# Editing a nanobody against a Bacteroidota N-acetyltransferase

The target was probable N-acetyltransferase 14 from Bacteroidota, possibly just one domain of it: MKHKPVIRKVRSEAERKICAKLMAGSDPWITLGITNEMILRTLKDPLHETFIVLIDDQIVGTFVLQEKGAFTGYLKSIAVKKEWQGHNLGELMMAFIEERFFSSGTNVFLCVSSFNKKAQKFYKKLGYQEVGVLTDYVAKGYDEILMRKTKGPVLKK

The starting binder was a nanobody (VHH): QVQLQESGGGLVQAGGSLRLSCAASGTIRRIYSMGWYRQAPGKERELVASIIRSGVTYYADSVKGRFTISRDNAKNTVYLQMNSLKPEDTAVYYCAVWASLEDDPGAAYLYWGQGTQVTVSS

Predicted starting complex, target first:
């Protein structure tokens, strides 16, 4: 089967609901106890841009970006449907995200749960470095690892 | 629209080498990654190697140490150096480019080459 994935911004509330359901049915959201309703509320925040990955007009992945904030260039959330994992979609999504953030800034930041060793290895392969640990950040008993990829100081010119 | 020009395939004896190239042209706004997939008869298309704009590479386990992917960003061209070729490397090899178009800057698409046959005889 030839795959023709497309990345674009979400265009409707129906698409946002699909993204929220995808995340709520996935780790780390299951382990952290983050509900569909909590996720949907964050997707409606105007500071968040929600993107979808489509194959054959089906949403198979999603990610949420926050360009402005204390950390300029922040990847807030990323998920791929289980049956589509291992098809290089994670790398393609990160390539899109990095090109977007590095076109206007010098950093990409993200958090990864301390129990998610596979994701930590994935980000290290892509050149992300651990910056710090946020203890009990999302839920009691669970830490988040703050990671960053950088092309240099914010004040480059 | 994106156009992909592939070259470098052919027939080679086991243990030999081939170098594939693929040049992307057209109304491309941005190229996010370039890579190579292959499809043997009766099998699904599989990723062989990819390289993103920053130079980070990915390789299938079956080709690690034998194949090298590289990219010339000035020419929008990706190369696959295939060494120590085995009969099981026989397949049609497809260039794949992950890019956005000028007329749809908020979206990215995966484009495919026409494919080039690589045949490795024993």
């Amino acid at each position: 089967m030839k795959h023709k994935p497309v990345i674009r911004k979400v265009r409707s509330e129906a698409e946002r609901k699909i993204c929220a359901k995808l995340m709520a049915g996935s780790d780390p959201w299951i382990t952290l106890g983050i509900t569909n309703e909590m996720i949907l509320r964050t997707l409606k925040d105007p500071l968040h841009e929600t993107f979808i990955v489509l194959i054959d007009d089906q949403i198979v992945g999603t990610f949420v970006l926050q360009e402005k904030g204390a950390f300029t260039g922040y990847l807030k959330s990323i998920a791929v449907k289980k049956e589509w994992q291992g098809h290089n979609l994670g790398e393609l999504m990160m390539a899109f995200i990095e090109e977007r953030f590095f076109s206007s800034g010098t950093n990409v930041f993200l958090c990864v749960s301390s129990f998610n060793k596979k994701a930590q290895k994935f980000y290290k392969k892509l050149g992300y470095q651990e910056v710090g640990v946020l203890t009990d950040y999302v839920a009691k008993g669970y830490d988040e690892i703050l990671m960053r990829k950088t092309k240099g100081p914010v004040l480059k010119k | 629209q994106v156009q992909l020009q592939e070259s470098g395939g052919g027939l080679v004896q086991a243990g030999g080498s081939l170098r594939l190239s693929c040049a992307a042209s057209g109304t491309i706004r941005r190229i996010y990654s370039m890579g190579w997939y292959r499809q043997a008869p009766g099998k699904e298309r599989e990723l062989v190697a990819s390289i993103i704009r920053s130079g980070v590479t990915y390789y299938a386990d079956s080709v690690k140490g034998r194949f090298t992917i590289s990219r010339d960003n000035a020419k929008n061209t990706v190369y696959l150096q295939m060494n120590s070729l085995k009969p099981e490397d026989t397949a049609v090899y497809y260039c794949a480019v992950w890019a956005s178009l000028e007329d749809d800057p908020g979206a990215a698409y995966l484009y495919w080459g026409q494919g080039t046959q690589v045949t490795v005889s024993s």

On the target, the site took in helical residues (Glu91, Leu92, Ala95, Phe96, Glu99, Lys125, Leu126), strand residues (Val6, Ile7, Arg8, Val53, Lys149) and loop residues (Lys4, Pro5, Gly86, His87, Asn88). All structures and effects described here came from computer models, and none was checked by experiment.

Each variant was built on the best design so far, the incumbent, and compared with it. The first incumbent was the starting nanobody, which could not be placed on the target with confidence. Edits always refer to the nanobody, numbered sequentially rather than by an antibody scheme.

## The binder's CDR2 and CDR3 loops

T57P, in CDR2, was predicted to weaken binding. Proline removes a backbone NH and restricts the chain, which may have suited the loop poorly, but neither version had a reliable pose in which to check that.

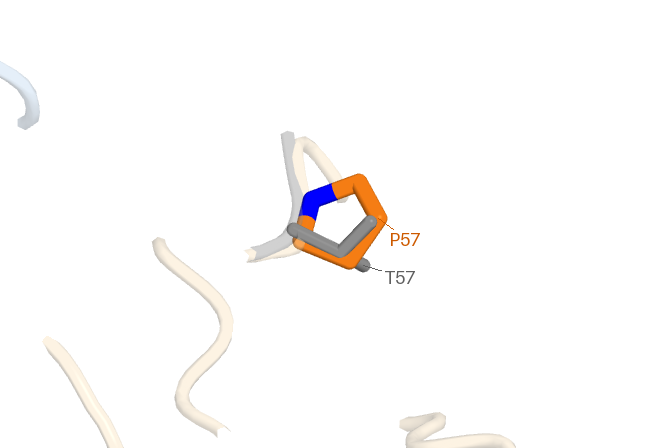
T57P with the old binder laid onto the new pose and no target residue near enough to draw; close-ups show old side chains in gray, new ones in orange and target residues in blue. In every panel, a dashed line is a polar contact in that particular model; the discussion ignores those that don't recur across predictions.

The next variant combined R53K and V56L in CDR2 with Y109D in CDR3, and its predicted binding was weaker. The first two edits were conservative, while the third traded an aromatic ring for a negative charge. Placement stayed uncertain, and no single edit could be blamed.

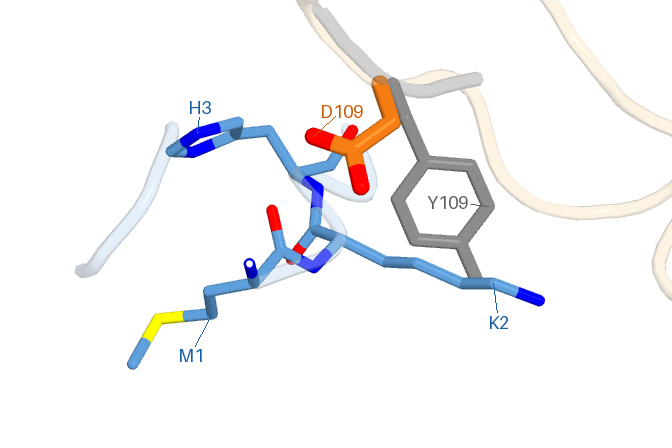
Y109D near target Met1, Lys2 and His3, with the old binder laid onto the new pose.

W98Y, in CDR3, also lowered the expected affinity. Tyrosine kept an aromatic ring but offered less nonpolar surface than tryptophan. There were no trustworthy contacts to show whether that was the cause.

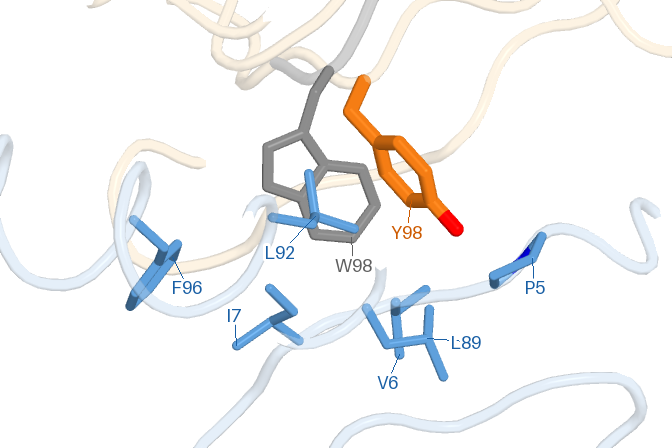
W98Y with target Pro5, Val6, Ile7, Leu89, Leu92 and Phe96.

With Y109L alone, the model again predicted weaker binding. Leucine preserved hydrophobicity at this CDR3 position while giving up the ring and hydroxyl. Either might have mattered, though the binder still had no settled orientation.

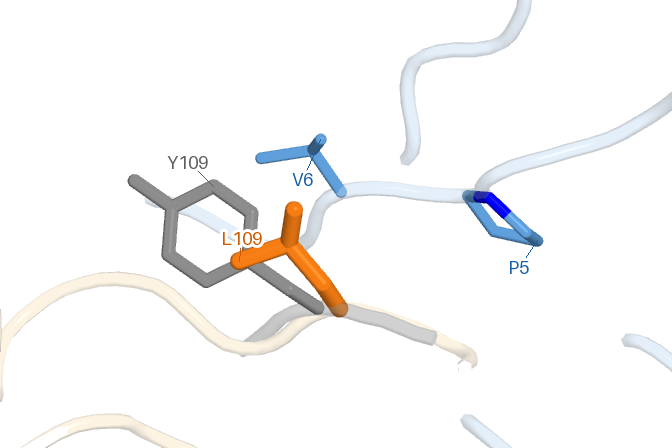
Y109L beside target Pro5 and Val6.

G106V was predicted to weaken binding as well. Glycine permits backbone angles that a branched valine resists, so CDR3 may have lost a useful shape. The poses were too doubtful to confirm it.

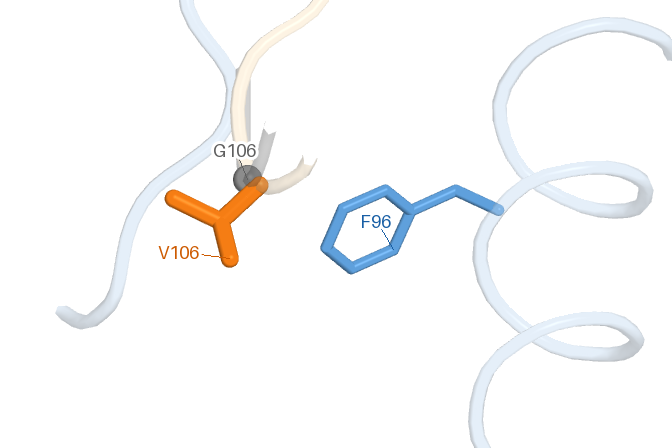
G106V and target Phe96, with the old binder laid onto the new pose.

Together, I52V in CDR2 and G106S and L110Y in CDR3 reduced the computed affinity. This variant also gave up the binder's Gly106, but with two accompanying edits and no dependable pose, the loss could not be pinned on that position.

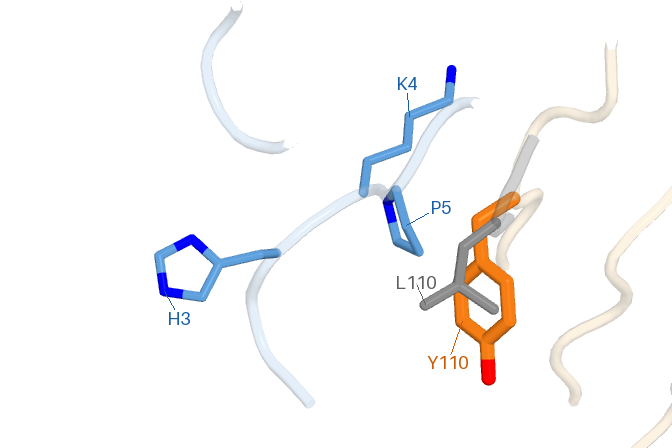
L110Y with target His3, Lys4 and Pro5.

S50D, at the start of CDR2, was expected to weaken binding. It replaced a small neutral hydroxyl with a carboxylate, and the resulting complex was too uncertain to supply an explanation.

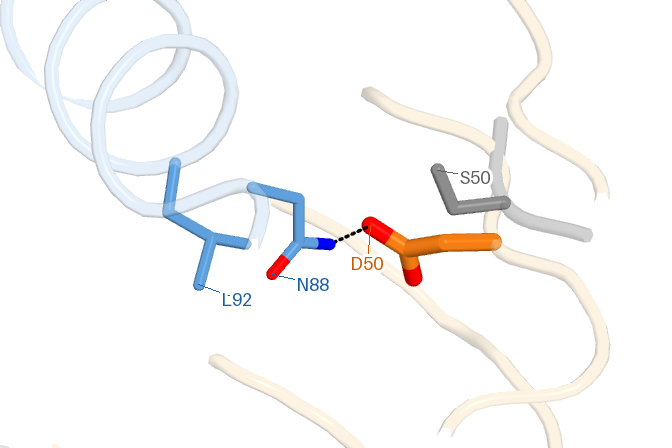
S50D beside target Asn88 and Leu92.

Y58D, further along CDR2, left predicted binding essentially unchanged, and the incumbent stayed. The chemical change was substantial, but a tie between two designs without a clear pose said little about what the position needed.

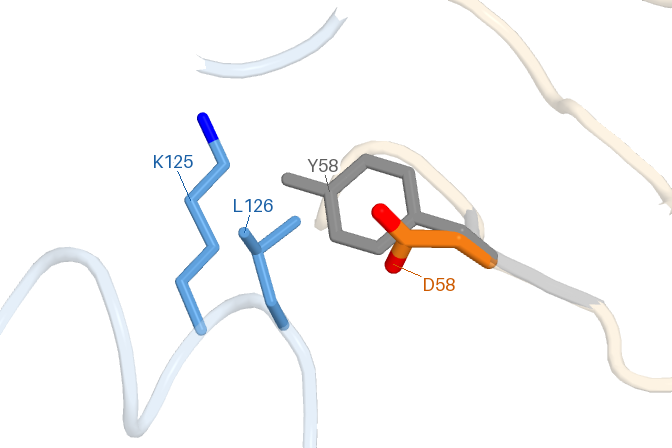
Y58D with target Lys125 and Leu126, the old binder laid onto the new pose.

S50K weakened predicted binding, again without defining any contacts. Both charges had now fared worse than the binder's Ser50, which suggested that added bulk or charge of either sign was unwelcome there.

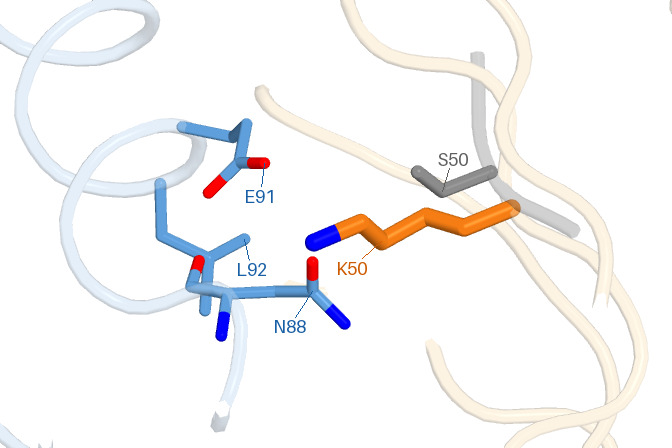
S50K among target Asn88, Glu91 and Leu92.

A variant carrying T57I in CDR2 with A107G and L110W in CDR3 was predicted to bind more weakly. It removed a hydroxyl, loosened the backbone and added a large ring all at once. No convincing pose emerged to separate those effects.

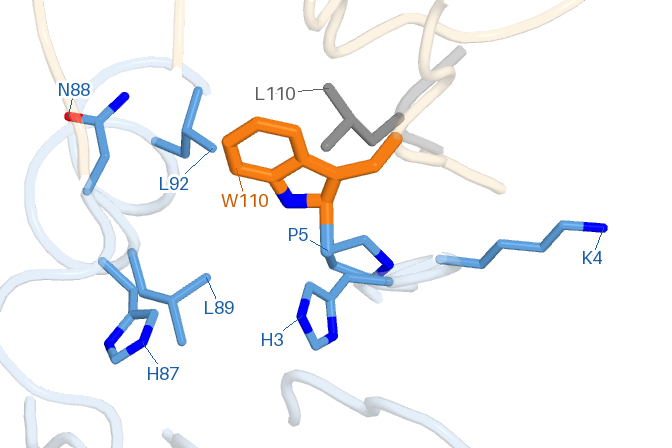
L110W with target residues including Lys4, Pro5, His87 and Leu92.

For W98D, the prediction was also weaker binding, with placement still unresolved. Since both tyrosine and aspartate fell short of the binder's Trp98, its large nonpolar ring system was plausibly useful. The starting sequence remained the incumbent.

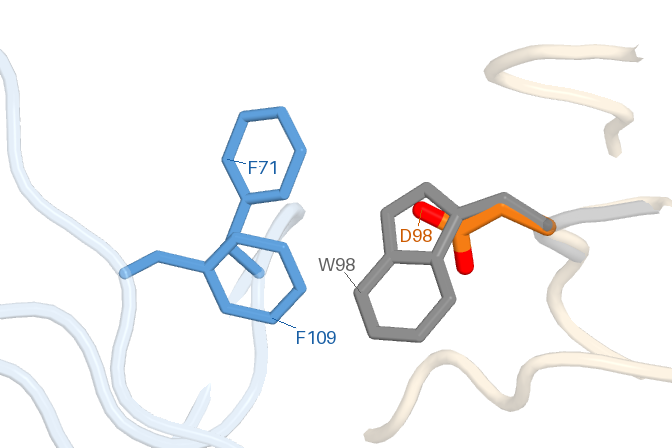
W98D with target Phe71 and Phe109, the old binder laid onto the new pose.

## CDR1 and the surface around target Phe96 and Glu99

Y32L, in CDR1, was predicted to strengthen binding greatly. Where the Tyr32 design had no reliable pose, the new Leu32 packed against target Ala95, Phe96 and Glu99. Those residues offer a methyl group, an aromatic ring and the carbon stem of a glutamate on one helical face. A compact aliphatic side chain probably fitted there better than a longer, rigid phenol. This variant became the incumbent.

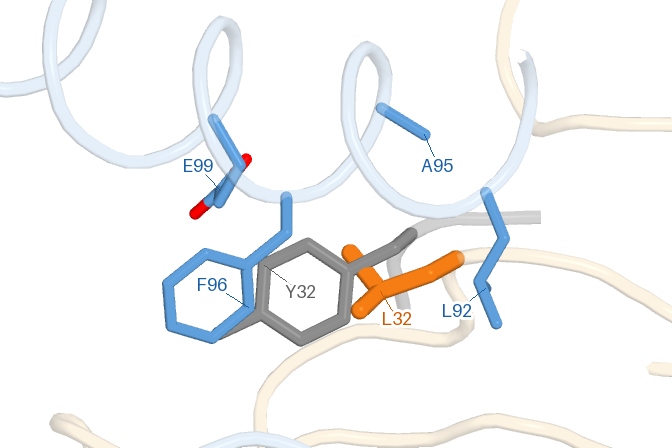
Y32L with target Leu92, Ala95, Phe96 and Glu99.

Adding R30H in CDR1 with A107M and A108F in CDR3 sharply weakened predicted binding. In the incumbent, the binder's Arg30 had packed against target Glu99 and formed a salt bridge with it. Its Ala107 had only grazed target Pro5, Ile7, Arg8 and Phe96. Its Ala108 had made backbone-to-backbone hydrogen bonds with target Val6 and Ile7 while packing on Ile7 and Phe96.

After the edits, the binder could no longer be positioned reliably. Two larger side chains may have crowded the closely paired backbones, but the histidine could also have contributed. All three edits were dropped.

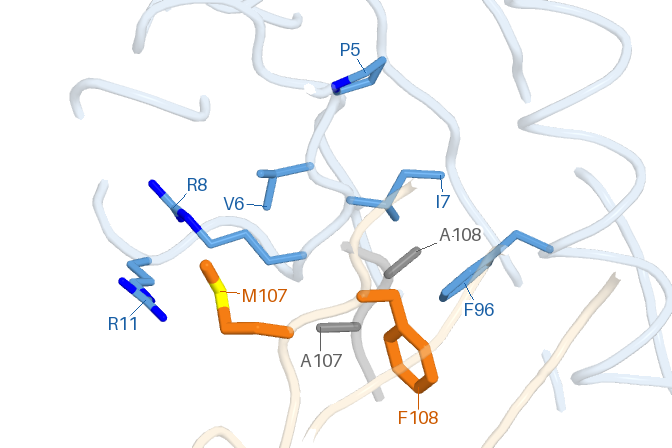
A108F and A107M with target residues including Val6, Ile7, Arg8 and Phe96.

R30S on its own produced a large gain in predicted affinity. The salt bridge from the binder's Arg30 to target Glu99 disappeared, yet Ser30 still packed against that glutamate, and the binder's Leu32 gained contact with target Leu92. One reading is that the short serine let CDR1 settle better against the helix. Exposed salt bridges often contribute little, because both charges must shed water and a flexible side chain must be held still. The new incumbent carried Y32L and R30S.

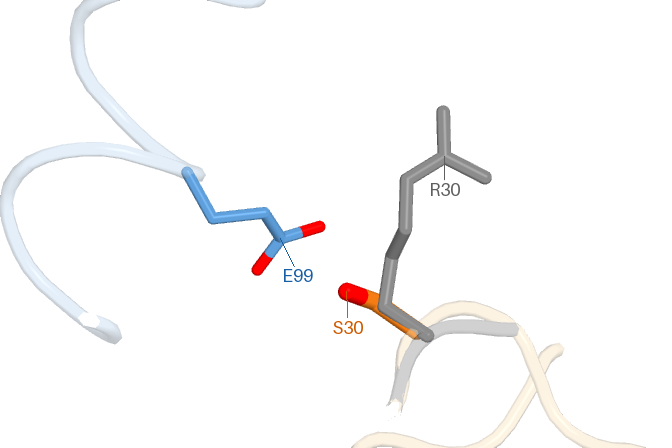
R30S beside target Glu99.

## CDR2 and CDR3 at the target's helix and strand

R53Y, in CDR2, made no appreciable difference to predicted binding. The binder's Arg53 had packed against target Glu99, whereas Tyr53 kept no consistent contact with the target. That packing was apparently dispensable. The incumbent was retained, arginine included.

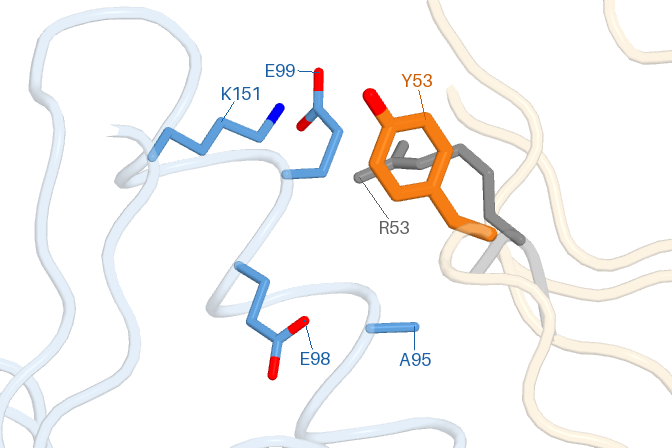
R53Y with target Ala95, Glu98, Glu99 and Lys151.

Three CDR3 edits, S100R, A107P and A108V, were together predicted to strengthen binding. The binder's Ser100 had lacked a lasting contact, while Arg100 formed a salt bridge with target Glu99. Its Val108 kept what Ala108 had offered: backbone hydrogen bonding with target Ile7 and packing against Ile7 and Phe96. Its Pro107 still brushed target Val6, Ile7 and Arg8 but lost alanine's light touch on Phe96.

Elsewhere, the binder's Ser30 switched from packing against target Glu99 to hydrogen bonding with it. Framework Leu47 gained packing on target Asn88, and the backbone of binder Thr57 gained a hydrogen bond to target Lys125. Binder Leu32 lost its contact with target Leu92.

The new salt bridge may have helped, as may proline's stiffening of the loop or valine's preference for an extended backbone. No variant isolated any of them, so the credit belonged to the set, and all three were kept.

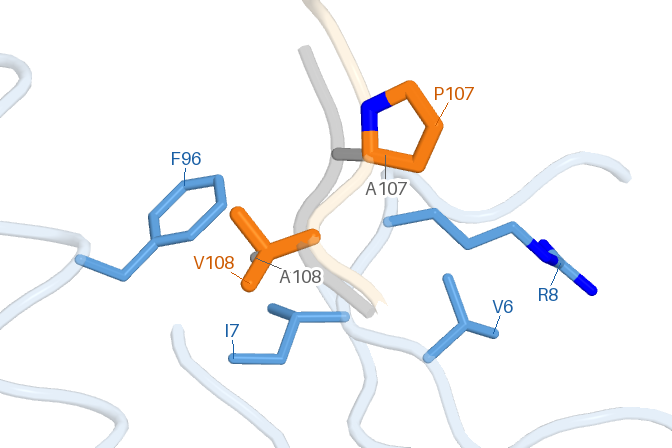
A108V and A107P with target Val6, Ile7, Arg8 and Phe96.

## The whole interface

That variant was the best overall, carrying R30S, Y32L, S100R, A107P and A108V. It had a confidently modelled interface and was predicted to bind far more strongly than the start.

Its sequence was: QVQLQESGGGLVQAGGSLRLSCAASGTIRSILSMGWYRQAPGKERELVASIIRSGVTYYADSVKGRFTISRDNAKNTVYLQMNSLKPEDTAVYYCAVWARLEDDPGPVYLYWGQGTQVTVSS

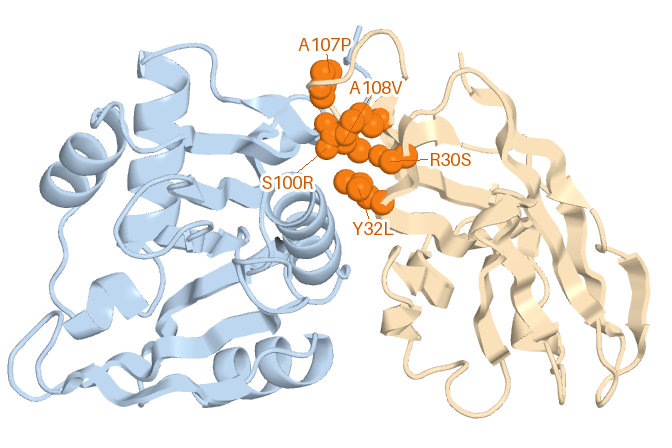
The final complex, with the target in pale blue, the binder in pale orange and side chains that differ from the start as orange spheres.

On the target's helix, the predictions favored a compact hydrophobe, binder Leu32, against Ala95, Phe96 and Glu99. Target Glu99 took a hydrogen bond from the small binder Ser30 and a salt bridge from Arg100. Arginine at binder position 30 had done much worse than serine, so a salt bridge alone was no guide to the better residue.

Along the target's N-terminal stretch, the favored design paired backbones, binder Val108 with target Ile7 and binder Leu110 with target Pro5. Nonpolar and aromatic side chains surrounded that pairing. Val108 packed on target Ile7 and Phe96, while the large binder Trp98 covered target Pro5, Val6, Ile7 and Leu92. Binder Tyr109 lay against target Lys4 and Val6, and binder Tyr111 against Lys4.

Around target Asn88, the model placed a hydrogen bond from the small, neutral binder Ser50 and packing from binder Leu47 and Tyr58. Leu47 also met target His87, and Tyr58 hydrogen bonded to the backbone of target Gly86. Aliphatic CDR2 residues filled out the edge, with Ile52 on target Glu91 and Ala95, and Val56 on target Lys125 and Leu126, beside the Thr57 backbone bond to Lys125.

The predictions argued most strongly against binder Tyr32, Arg30, and the combination of His30, Met107 and Phe108. They also disfavored charge at binder position 50, proline at 57, valine at 106, leucine at 109, and tyrosine or aspartate in place of Trp98, although those edits were tried only before the binder had a reliable pose.